The starting design is a nanobody (VHH) directed at a DUF4375 domain-containing protein from Actinoplanes.

Target sequence: MNGLDTIWNQACDYGADGEVPQGTPPGIEHLASLLRVYNSAMGGGLGFALEVNEPFRVRNAIIALRYFELGEAADFLQDVLDRSLNGESPDSLPSDEDFHRLVDDGPNPISRAFKAKAAKVPADFSRQ

Starting nanobody: EVQLVESGGGLVQAGGSLRLSCVASGITVSTHPLAWYRQPPGNERDWVATIRGDKTRYADSVKGRFTVSRDNAKNTLYLQMNSLEPEDTATYYCWDYKNYIWGQGTLVTVSS

Folding the sequences together gives this model.
Amino acid sequence: MNGLDTIWNQACDYGADGEVPQGTPPGIEHLASLLRVYNSAMGGGLGFALEVNEPFRVRNAIIALRYFELGEAADFLQDVLDRSLNGESPDSLPSDEDFHRLVDDGPNPISRAFKAKAAKVPADFSRQ
Amino acid sequence: EVQLVESGGGLVQAGGSLRLSCVASGITVSTHPLAWYRQPPGNERDWVATIRGDKTRYADSVKGRFTVSRDNAKNTLYLQMNSLEPEDTATYYCWDYKNYIWGQGTLVTVSS
């Protein structure tokens, strides 16, 4: 499928916008939601990602992780979000390194999961 | 409106050096977490380096070769790139984590 890199980079832009155009395929919308939070976490750490993303955006990223079949990472991020909303200090939250192992260990697991999902369900990444 | 404008890209030989600039308007670079990302041709946009306050972070692939810095008087973010390799060929983007704004990018080509 030519253009998987194009889809990834479009999703980076949509994630930055905080919204997708009407008619955007659901796989691209999930990727955009995920990359908004993932890029924040890569750049500044998980505590920073929670600081600059409203809780609903983190919840959308969790949904996207489950869509991409990254359930362990989704459970991890859900636990972190729940603790943060319950007032736990960023210093007491699970470590950035633990999260990065789930989403960035060796070859990029999110990129692999995206490509696998796009191959399995191409309709979710194609305009009708 | 917040705007980030990258410049300084070009063609450079492997082993060479290049400094990229990102001029900001509508924000103050000293108070905003800022980053460099890059998009290699036919590849995904990836994080390169972040500066937040007096702290910096780098992707493993550039650590020791690239340095992010800023000039508050010029409201400009810099990326000093040394010991460049062909794998560093990419469009480089400046990013503001607070406003979620990308720059338009500047192309760096590293030849063998």
């Amino acid at each position: 499928m030519n253009g998987l890199d194009t889809i990834w980079n479009q999703a980076c832009d949509y994630g930055a916008d905080g919204e997708v155009p009407q008619g955007t395929p659901p796989g691209i919308e999930h990727l955009a939601s995920l990359l908004r939070v993932y890029n924040s976490a890569m750049g500044g750490g998980l505590g920073f990602a929670l600081e600059v993303n409203e809780p609903f955006r983190v919840r959308n990223a969790i949904i996207a992780l489950r869509y991409f079949e990254l359930g362990e990472a989704a459970d991890f991020l859900q636990d972190v979000l729940d603790r943060s909303l319950n007032g736990e200090s960023p210093d007491s939250l699970p470590s950035d390194e633990d999260f990065h192992r789930l989403v960035d260990d060796g070859p990029n697991p999110i990129s692999r999961a995206f490509k696998a999902k796009a191959a399995k369900v191409p309709a979710d990444f194609s305009r009708q | 409106e917040v705007q980030l404008v990258e410049s300084g890209g070009g063609l450079v030989q492997a082993g060479g050096s290049l400094r990229l600039s990102c001029v900001a308007s509508g924000i103050t670079v000293s108070t905003h977490p800022l980053a460099w990302y890059r998009q290699p041709p036919g590849n995904e946009r990836d994080w390169v380096a972040t500066i937040r306050g007096d702290k910096t972070r780098y992707a493993d692939s550039v650590k020791g070769r690239f340095t992010v810095s800023r000039d508050n008087a010029k409201n400009t973010l810099y990326l000093q790139m040394n010991s460049l390799e062909p794998e560093d060929t990419a469009t480089y983007y400046c990013w503001d984590y607070k406003n979620y704004i990308w720059g338009q990018g500047t192309l760096v080509t590293v030849s063998s």

All structures and binding outcomes here come from computer predictions of the complex, not from measurements. Residues are numbered sequentially along each chain, without an antibody numbering scheme.

The nanobody lies against a mostly helical surface, using both loops and framework. Pro33 in CDR1, Arg52 in CDR2 and Tyr97 in CDR3 gather around the target's Phe48, while Tyr100 in CDR3 reaches the target's Ala16, Arg36 and Val52. In the framework, Tyr37 and Trp47 meet the target's Asn39 and Met42, and Glu44 and Arg45 form salt bridges with its Lys115 and Asp13.

Each design changes the incumbent, the best nanobody so far, and is compared with it.

## Design 1: Thr50 to Gly, Arg52 to Leu

Both changes are in CDR2, where Thr50 hydrogen-bonds to the backbone of the target's Gly43 and Arg52 rests on its Phe48. The pair is predicted to weaken binding, and the starting design stays. No reliable placement emerges. Losing either the hydroxyl or the long charged side chain could be responsible.

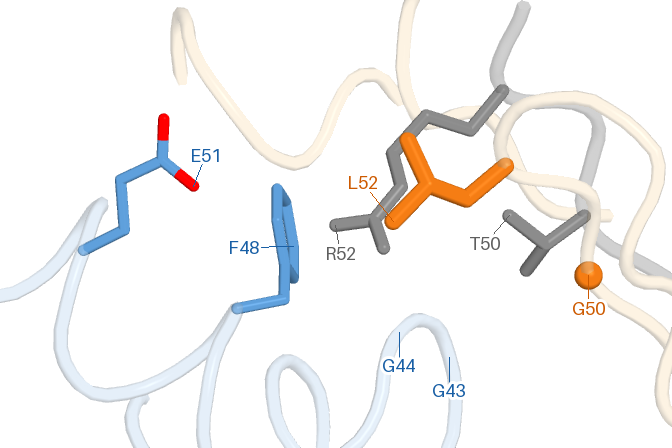
Thr50 to Gly and Arg52 to Leu, with old side chains gray, new ones orange, and target Gly43, Phe48 and Glu51 blue. In every panel, a dashed line is a polar contact in that particular model; the text goes by what most predictions agree on, which may be fewer bonds.

## Design 2: Tyr100 to Arg

Tyr100 lies against the target's Ala16, Arg36 and Val52, hydrogen-bonding to the Val52 backbone and to Asn53. Arginine here is predicted to strengthen binding, and this design becomes the incumbent.

Arg100 keeps the backbone bond and the contact with Arg36, despite the nearby positive charges of target Arg36 and Arg57. Elsewhere, Tyr97 loses touch with target Gly43, but the nanobody's own Arg57 reaches target Gly44, and framework Trp102 gains packing and a backbone hydrogen bond at target Cys12. These additions may outweigh the repulsion.

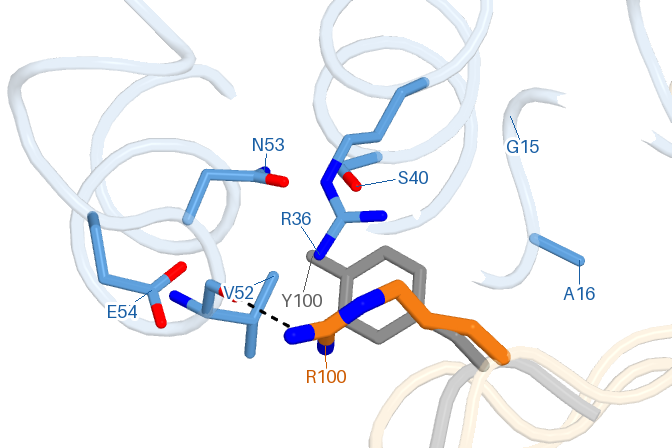
Tyr100 to Arg, with target Ala16, Arg36, Val52 and Asn53.

## Design 3: Arg57 to Asp

The nanobody's Arg57, in CDR2, hydrogen-bonds to the backbone of target Met42 and leans on Gly44. Aspartate is predicted to weaken binding greatly, so Arg57 stays. The complex has no dependable arrangement, plausibly because a short, acidic side chain cannot donate a hydrogen bond to a backbone carbonyl.

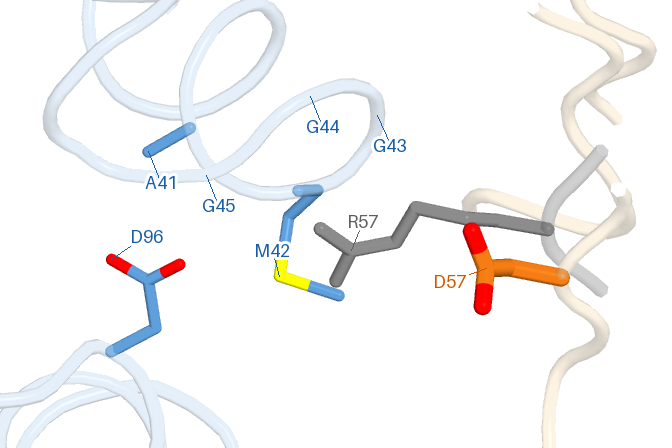
Arg57 to Asp, with target Met42, Gly44 and Asp96.

## Design 4: Arg52 to Thr

In the incumbent, Arg52 both covers the target's Phe48 and forms a salt bridge with its Glu51. Predicted binding is much weaker with threonine, and the change is dropped. The nanobody's position becomes uncertain. Threonine has no charge to offer the glutamate and is probably too short to cover the ring.

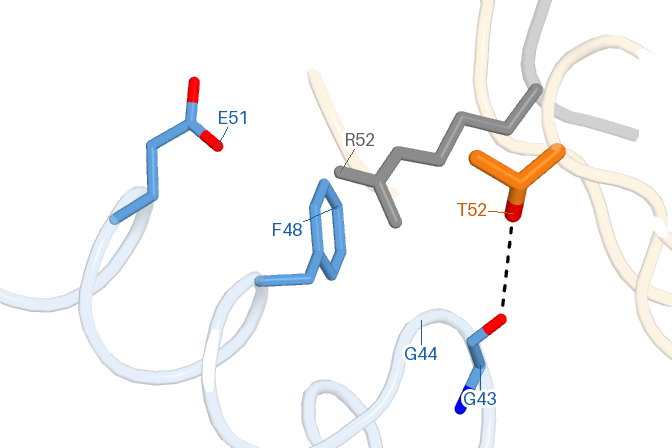
Arg52 to Thr, with target Phe48 and Glu51.

## Design 5: Thr50 to Tyr

Thr50 sits against the target's Gly43 and bonds to its backbone. Tyrosine is predicted to weaken binding and is not kept.

The ring spreads over target Gly43, Gly44 and Phe48, but the hydrogen bond disappears. Nanobody Arg57 gains a salt bridge to target Asp96 and Tyr97 a bond to the target's Asn39 backbone, while Trp102 lets go of target Cys12. The bulkier residue seems to shift the interface, giving up more than it gains.

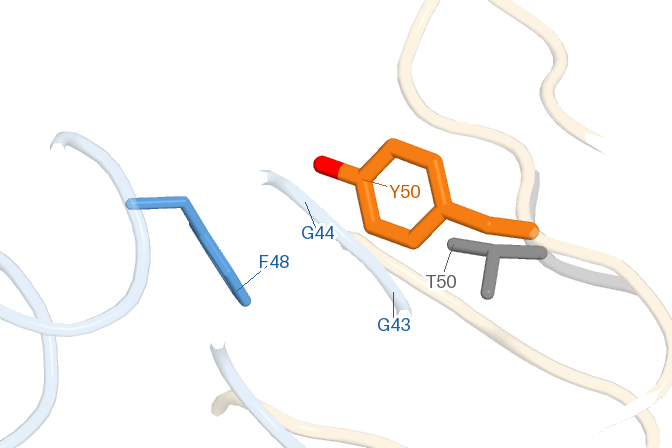
Thr50 to Tyr, with target Gly43, Gly44 and Phe48.

## Design 6: Arg57 to Ser

This change replaces the CDR2 arginine that touches the target's Met42 backbone and Gly44. Serine is predicted to weaken binding sharply, leaving the incumbent in place. No trustworthy binding geometry results. Since neutral serine fares poorly as aspartate does, the likely problem is losing arginine's reach and hydrogen bonding, beyond any cost of adding negative charge.

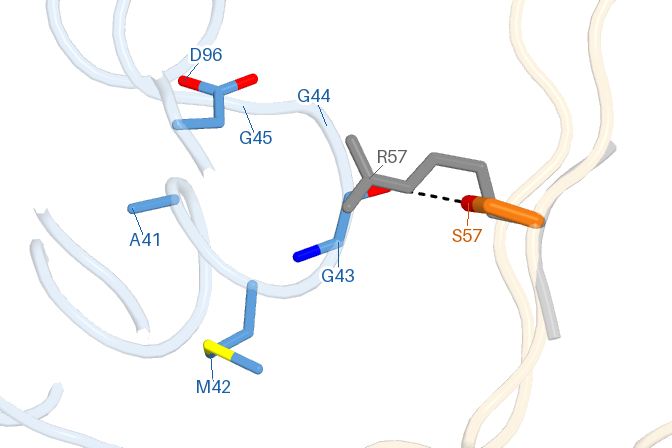
Arg57 to Ser, with target Met42, Gly43 and Gly44.

## Design 7: Arg100 to Met

Arg100 lies along the target's Arg36 and bonds to its Val52 backbone, close to like charges. With methionine, binding is predicted to weaken considerably, and arginine stays. The prediction cannot place the nanobody with confidence. Methionine removes the repulsion, but also the hydrogen-bond donor and the flat guanidinium group, which may stack against Arg36.

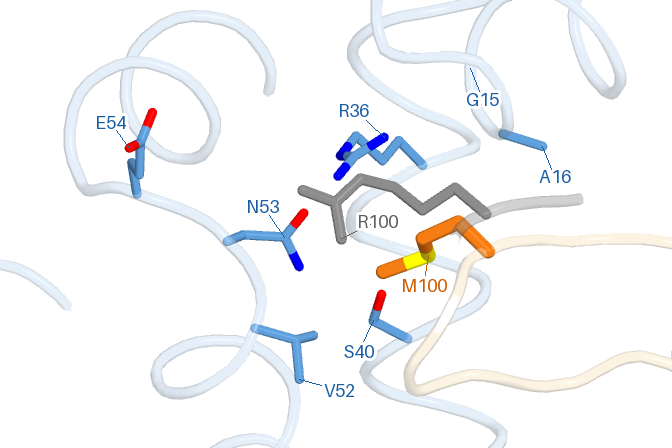
Arg100 to Met, with target Arg36, Val52 and Asn53.

## Design 8: Arg52 to Glu

The charge is reversed on the residue that meets the target's Phe48 and Glu51. The change is predicted to weaken binding severely and is discarded. There is no reliable structure to inspect, but an acid facing Glu51 would be expected to turn attraction into repulsion.

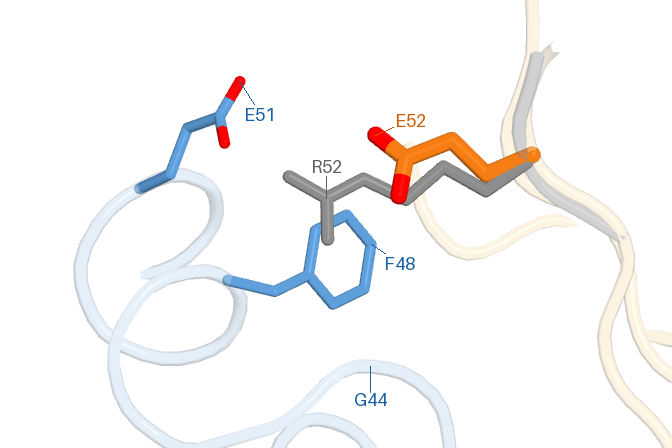
Arg52 to Glu, laid onto the earlier design's pose, with target Phe48 and Glu51.

## Design 9: Asn99 to Gly, Arg100 to Glu

In CDR3, Asn99 has no consistent partner, while Arg100 contacts the target's Arg36 and Val52. Together the changes are predicted to weaken binding greatly, and neither is kept. The docking becomes unclear, although glutamate might seem to suit the target's nearby arginines. It may offer too little flat surface, or glycine may loosen the loop.

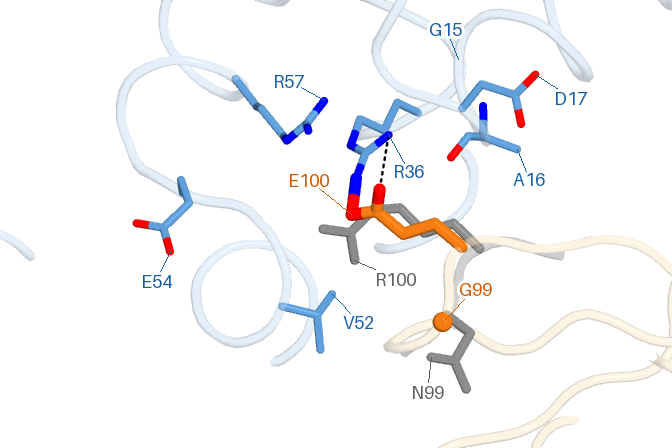
Asn99 to Gly and Arg100 to Glu, with target Arg36, Val52 and Arg57.

## Design 10: Arg100 to Ala

Alanine trims to a methyl group the side chain that spans target Arg36 and Val52. Predicted binding falls steeply, so the incumbent stands. Again no convincing complex forms. Relieving the like-charge contact apparently cannot compensate for leaving this patch uncovered.

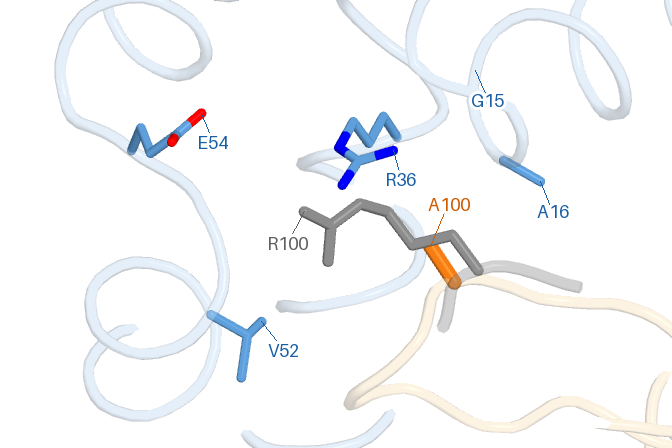
Arg100 to Ala, with target Ala16, Arg36 and Val52.

## Design 11: Arg52 to Val, Tyr97 to Gln

Both original residues touch the target's Phe48, with Arg52 also pairing with its Glu51 and Tyr97 meeting its Ser40. The combination is predicted to weaken binding heavily and is set aside. The nanobody finds no well-defined position. Losing Arg52 could suffice, given the earlier designs, so glutamine's own effect is unknown.

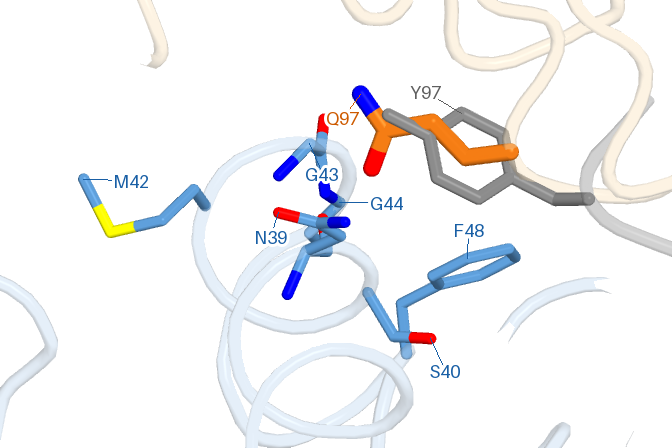
Tyr97 to Gln, with target Ser40, Gly43 and Phe48.

## Design 12: Thr50 to Ile

Isoleucine keeps the branched shape of Thr50 but lacks the hydroxyl that can bond to the target's Gly43 backbone. It is predicted to weaken binding greatly, and Thr50 remains. No reliable arrangement is found. As with tyrosine, the lost hydrogen bond and added bulk are likely causes, though the contacts do not explain why the larger tyrosine does less harm.

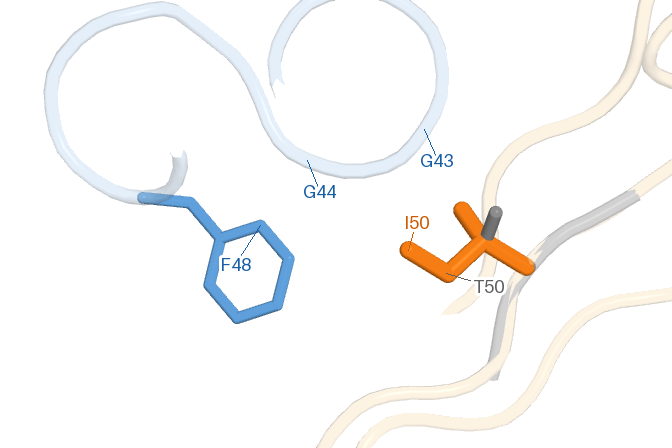
Thr50 to Ile, laid onto the earlier design's pose, with target Gly43, Gly44 and Phe48.

## Design 13: Trp95 to Phe, Arg100 to Trp

Trp95, at the base of CDR3, has no lasting target contact in the incumbent, and Arg100 meets target Arg36 and Val52. This pair is predicted to strengthen binding, and both changes enter the new incumbent.

Phe95 likewise has no regular partner. Trp100 lies on target Gly15 and Arg36, without the bond to Val52. A neutral ring could keep flat packing against Arg36 while avoiding repulsion, but an indirect contribution from Phe95 cannot be excluded.

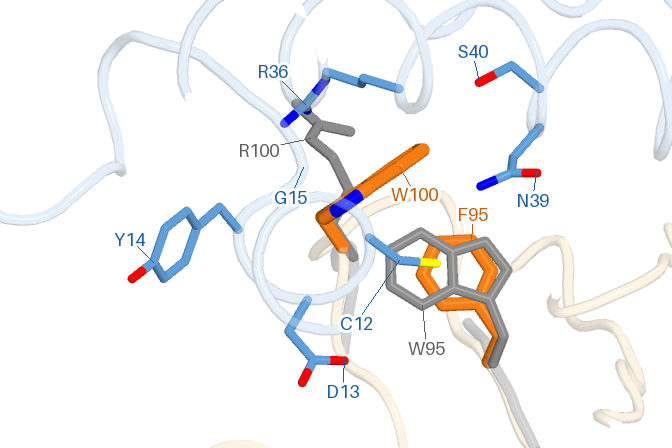
Trp95 to Phe and Arg100 to Trp, with target Cys12, Gly15 and Arg36.

## Design 14: Arg52 to Tyr, Tyr97 to Glu

Arg52 and Tyr97 flank the target's Phe48 and reach its Glu51 and Ser40, respectively. Binding is predicted to be far weaker, so both changes are dropped. The model gives no dependable placement. Tyrosine cannot replace the salt bridge, and glutamate probably suits the nonpolar ring poorly, but their effects cannot be separated.

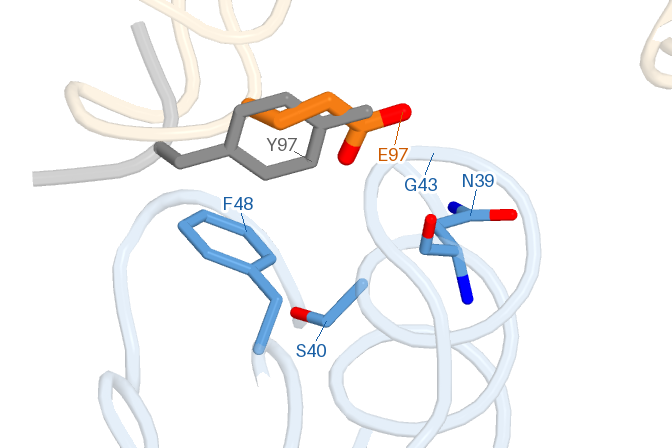
Tyr97 to Glu, with target Ser40, Gly43 and Phe48.

## Design 15: Trp100 to Phe

Trp100 rests on the target's Gly15 and Arg36. Phenylalanine is predicted to strengthen binding greatly, making this the incumbent.

Phe100 keeps Arg36 and exchanges Gly15 for target Ala16 and Val52. The smaller ring seems to fit better between these nonpolar side chains while still lying against the arginine. It needs no hydrogen bond to do so, unlike the polar contacts seen with the original tyrosine.

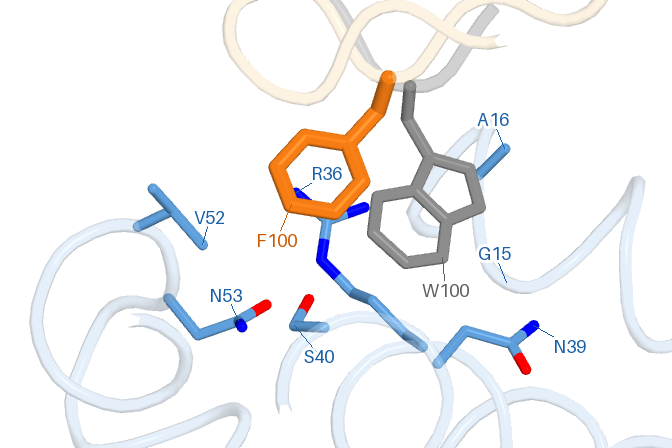
Trp100 to Phe, with target Gly15, Ala16, Arg36 and Val52.

## Design 16: Tyr97 to Leu, Lys98 to Glu

In CDR3, Tyr97 touches the target's Ser40 and Phe48, while Lys98 has no persistent contact. The two changes are predicted to strengthen binding and are carried forward together.

Leu97 sits against target Gly43 and Phe48, and Glu98 only grazes Phe48. In the framework, Gly42 gains a backbone hydrogen bond to target Asp5, while Glu44 loses its salt bridge to target Lys115, and Gln39 and Arg45 each lose a contact with target Asn9. Leucine may fit more snugly beside Phe48, or glutamate may act through overall charge or loop shape; neither is tested alone.

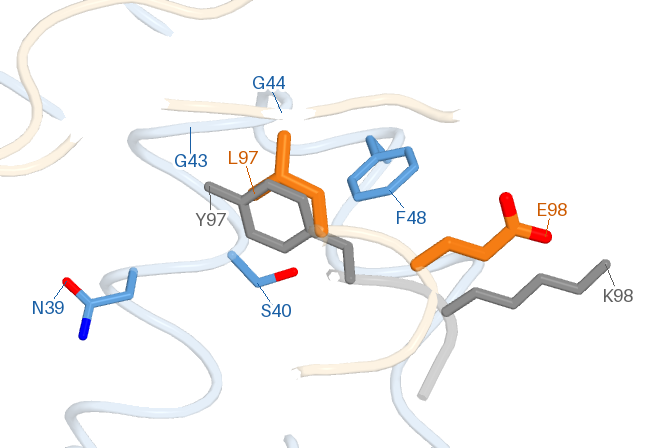
Tyr97 to Leu and Lys98 to Glu, with target Ser40, Gly43 and Phe48.

## Design 17: Asn99 to Ser, Phe100 to Ser

Asn99 has no steady partner, whereas Phe100 now contacts the target's Ala16, Arg36, Val52 and Asn53. The two serines are predicted to weaken binding sharply, and the incumbent holds. Ser100 retains only Arg36, and Ser99 merely brushes Ala16 and Arg36. Losing the ring's coverage is the likeliest cause, though position 99 may contribute.

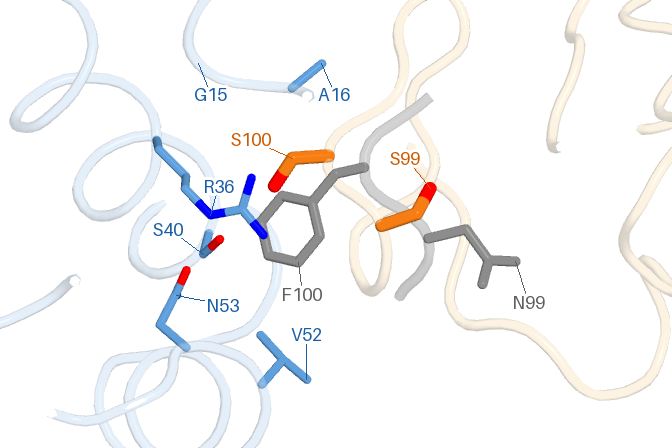
Asn99 to Ser and Phe100 to Ser, with target Ala16, Arg36 and Val52.

## Design 18: Pro33 to Val, Phe100 to Val

Pro33 in CDR1 touches the target's Phe48, and Phe100 spans its Ala16, Arg36, Val52 and Asn53. Predicted binding weakens greatly, so neither valine is kept.

Val33 still meets Phe48, which Glu98 now also presses against. Val100 reaches only Ala16 and Arg36. Nanobody Arg57 loses its bond to target Met42, and Trp102 leaves target Cys12. Valine is probably too short for position 100, although replacing the rigid proline could also disturb the fit.

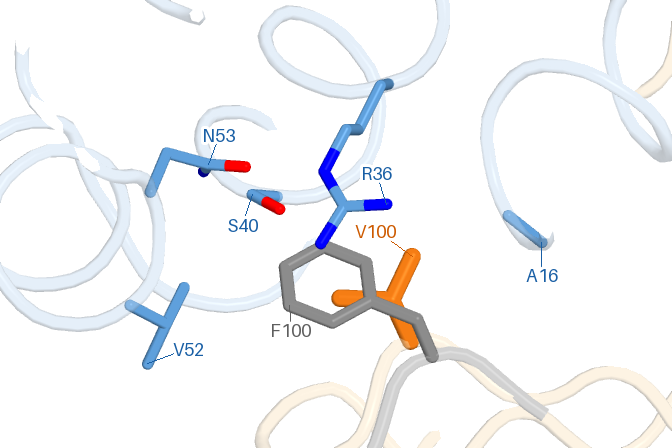
Phe100 to Val, with target Ala16, Arg36, Val52 and Asn53.

## The resulting nanobody

The best overall is design 16, which differs from the start by Trp95 to Phe, Tyr97 to Leu, Lys98 to Glu and Tyr100 to Phe. It is predicted to bind much more strongly than the starting design, with a confidently modelled interface.

Final sequence: EVQLVESGGGLVQAGGSLRLSCVASGITVSTHPLAWYRQPPGNERDWVATIRGDKTRYADSVKGRFTVSRDNAKNTLYLQMNSLEPEDTATYYCFDLENFIWGQGTLVTVSS

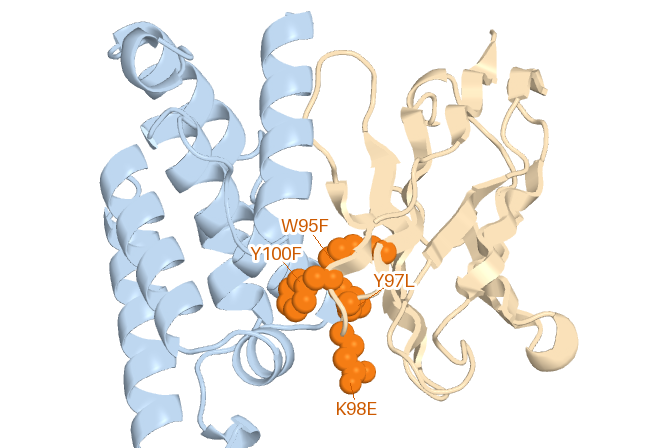
The whole final complex, with the target pale blue, the nanobody pale orange and side chains that differ from the start as orange spheres.

## What this target wants

At nanobody position 100, the predictions favor a large, flat side chain against the target's Arg36, best of all phenylalanine, which also covers Ala16, Val52 and Asn53. Designs with small residues, methionine or glutamate there fare poorly.

Around the target's Phe48, they favor Pro33, Arg52 and Leu97, the last tested only together with Glu98. Every design replacing Arg52 has weaker predicted binding, as do both that also put glutamine or glutamate at 97. The target's backbone at Met42 and Gly43 appears to want hydrogen-bond donors of the right length: a short Thr50 and a long Arg57. Bulkier residues at 50 and short ones at 57 are best avoided.

The framework carries the rest, with Tyr37 at target Asn39, Trp47 at target Met42 and Gly43, Glu44 at target Trp8 and Ser111, and Arg45 and Trp102 at target Cys12. These positions are never varied, but the predictions favor leaving their contacts room to form while CDR3 is refined.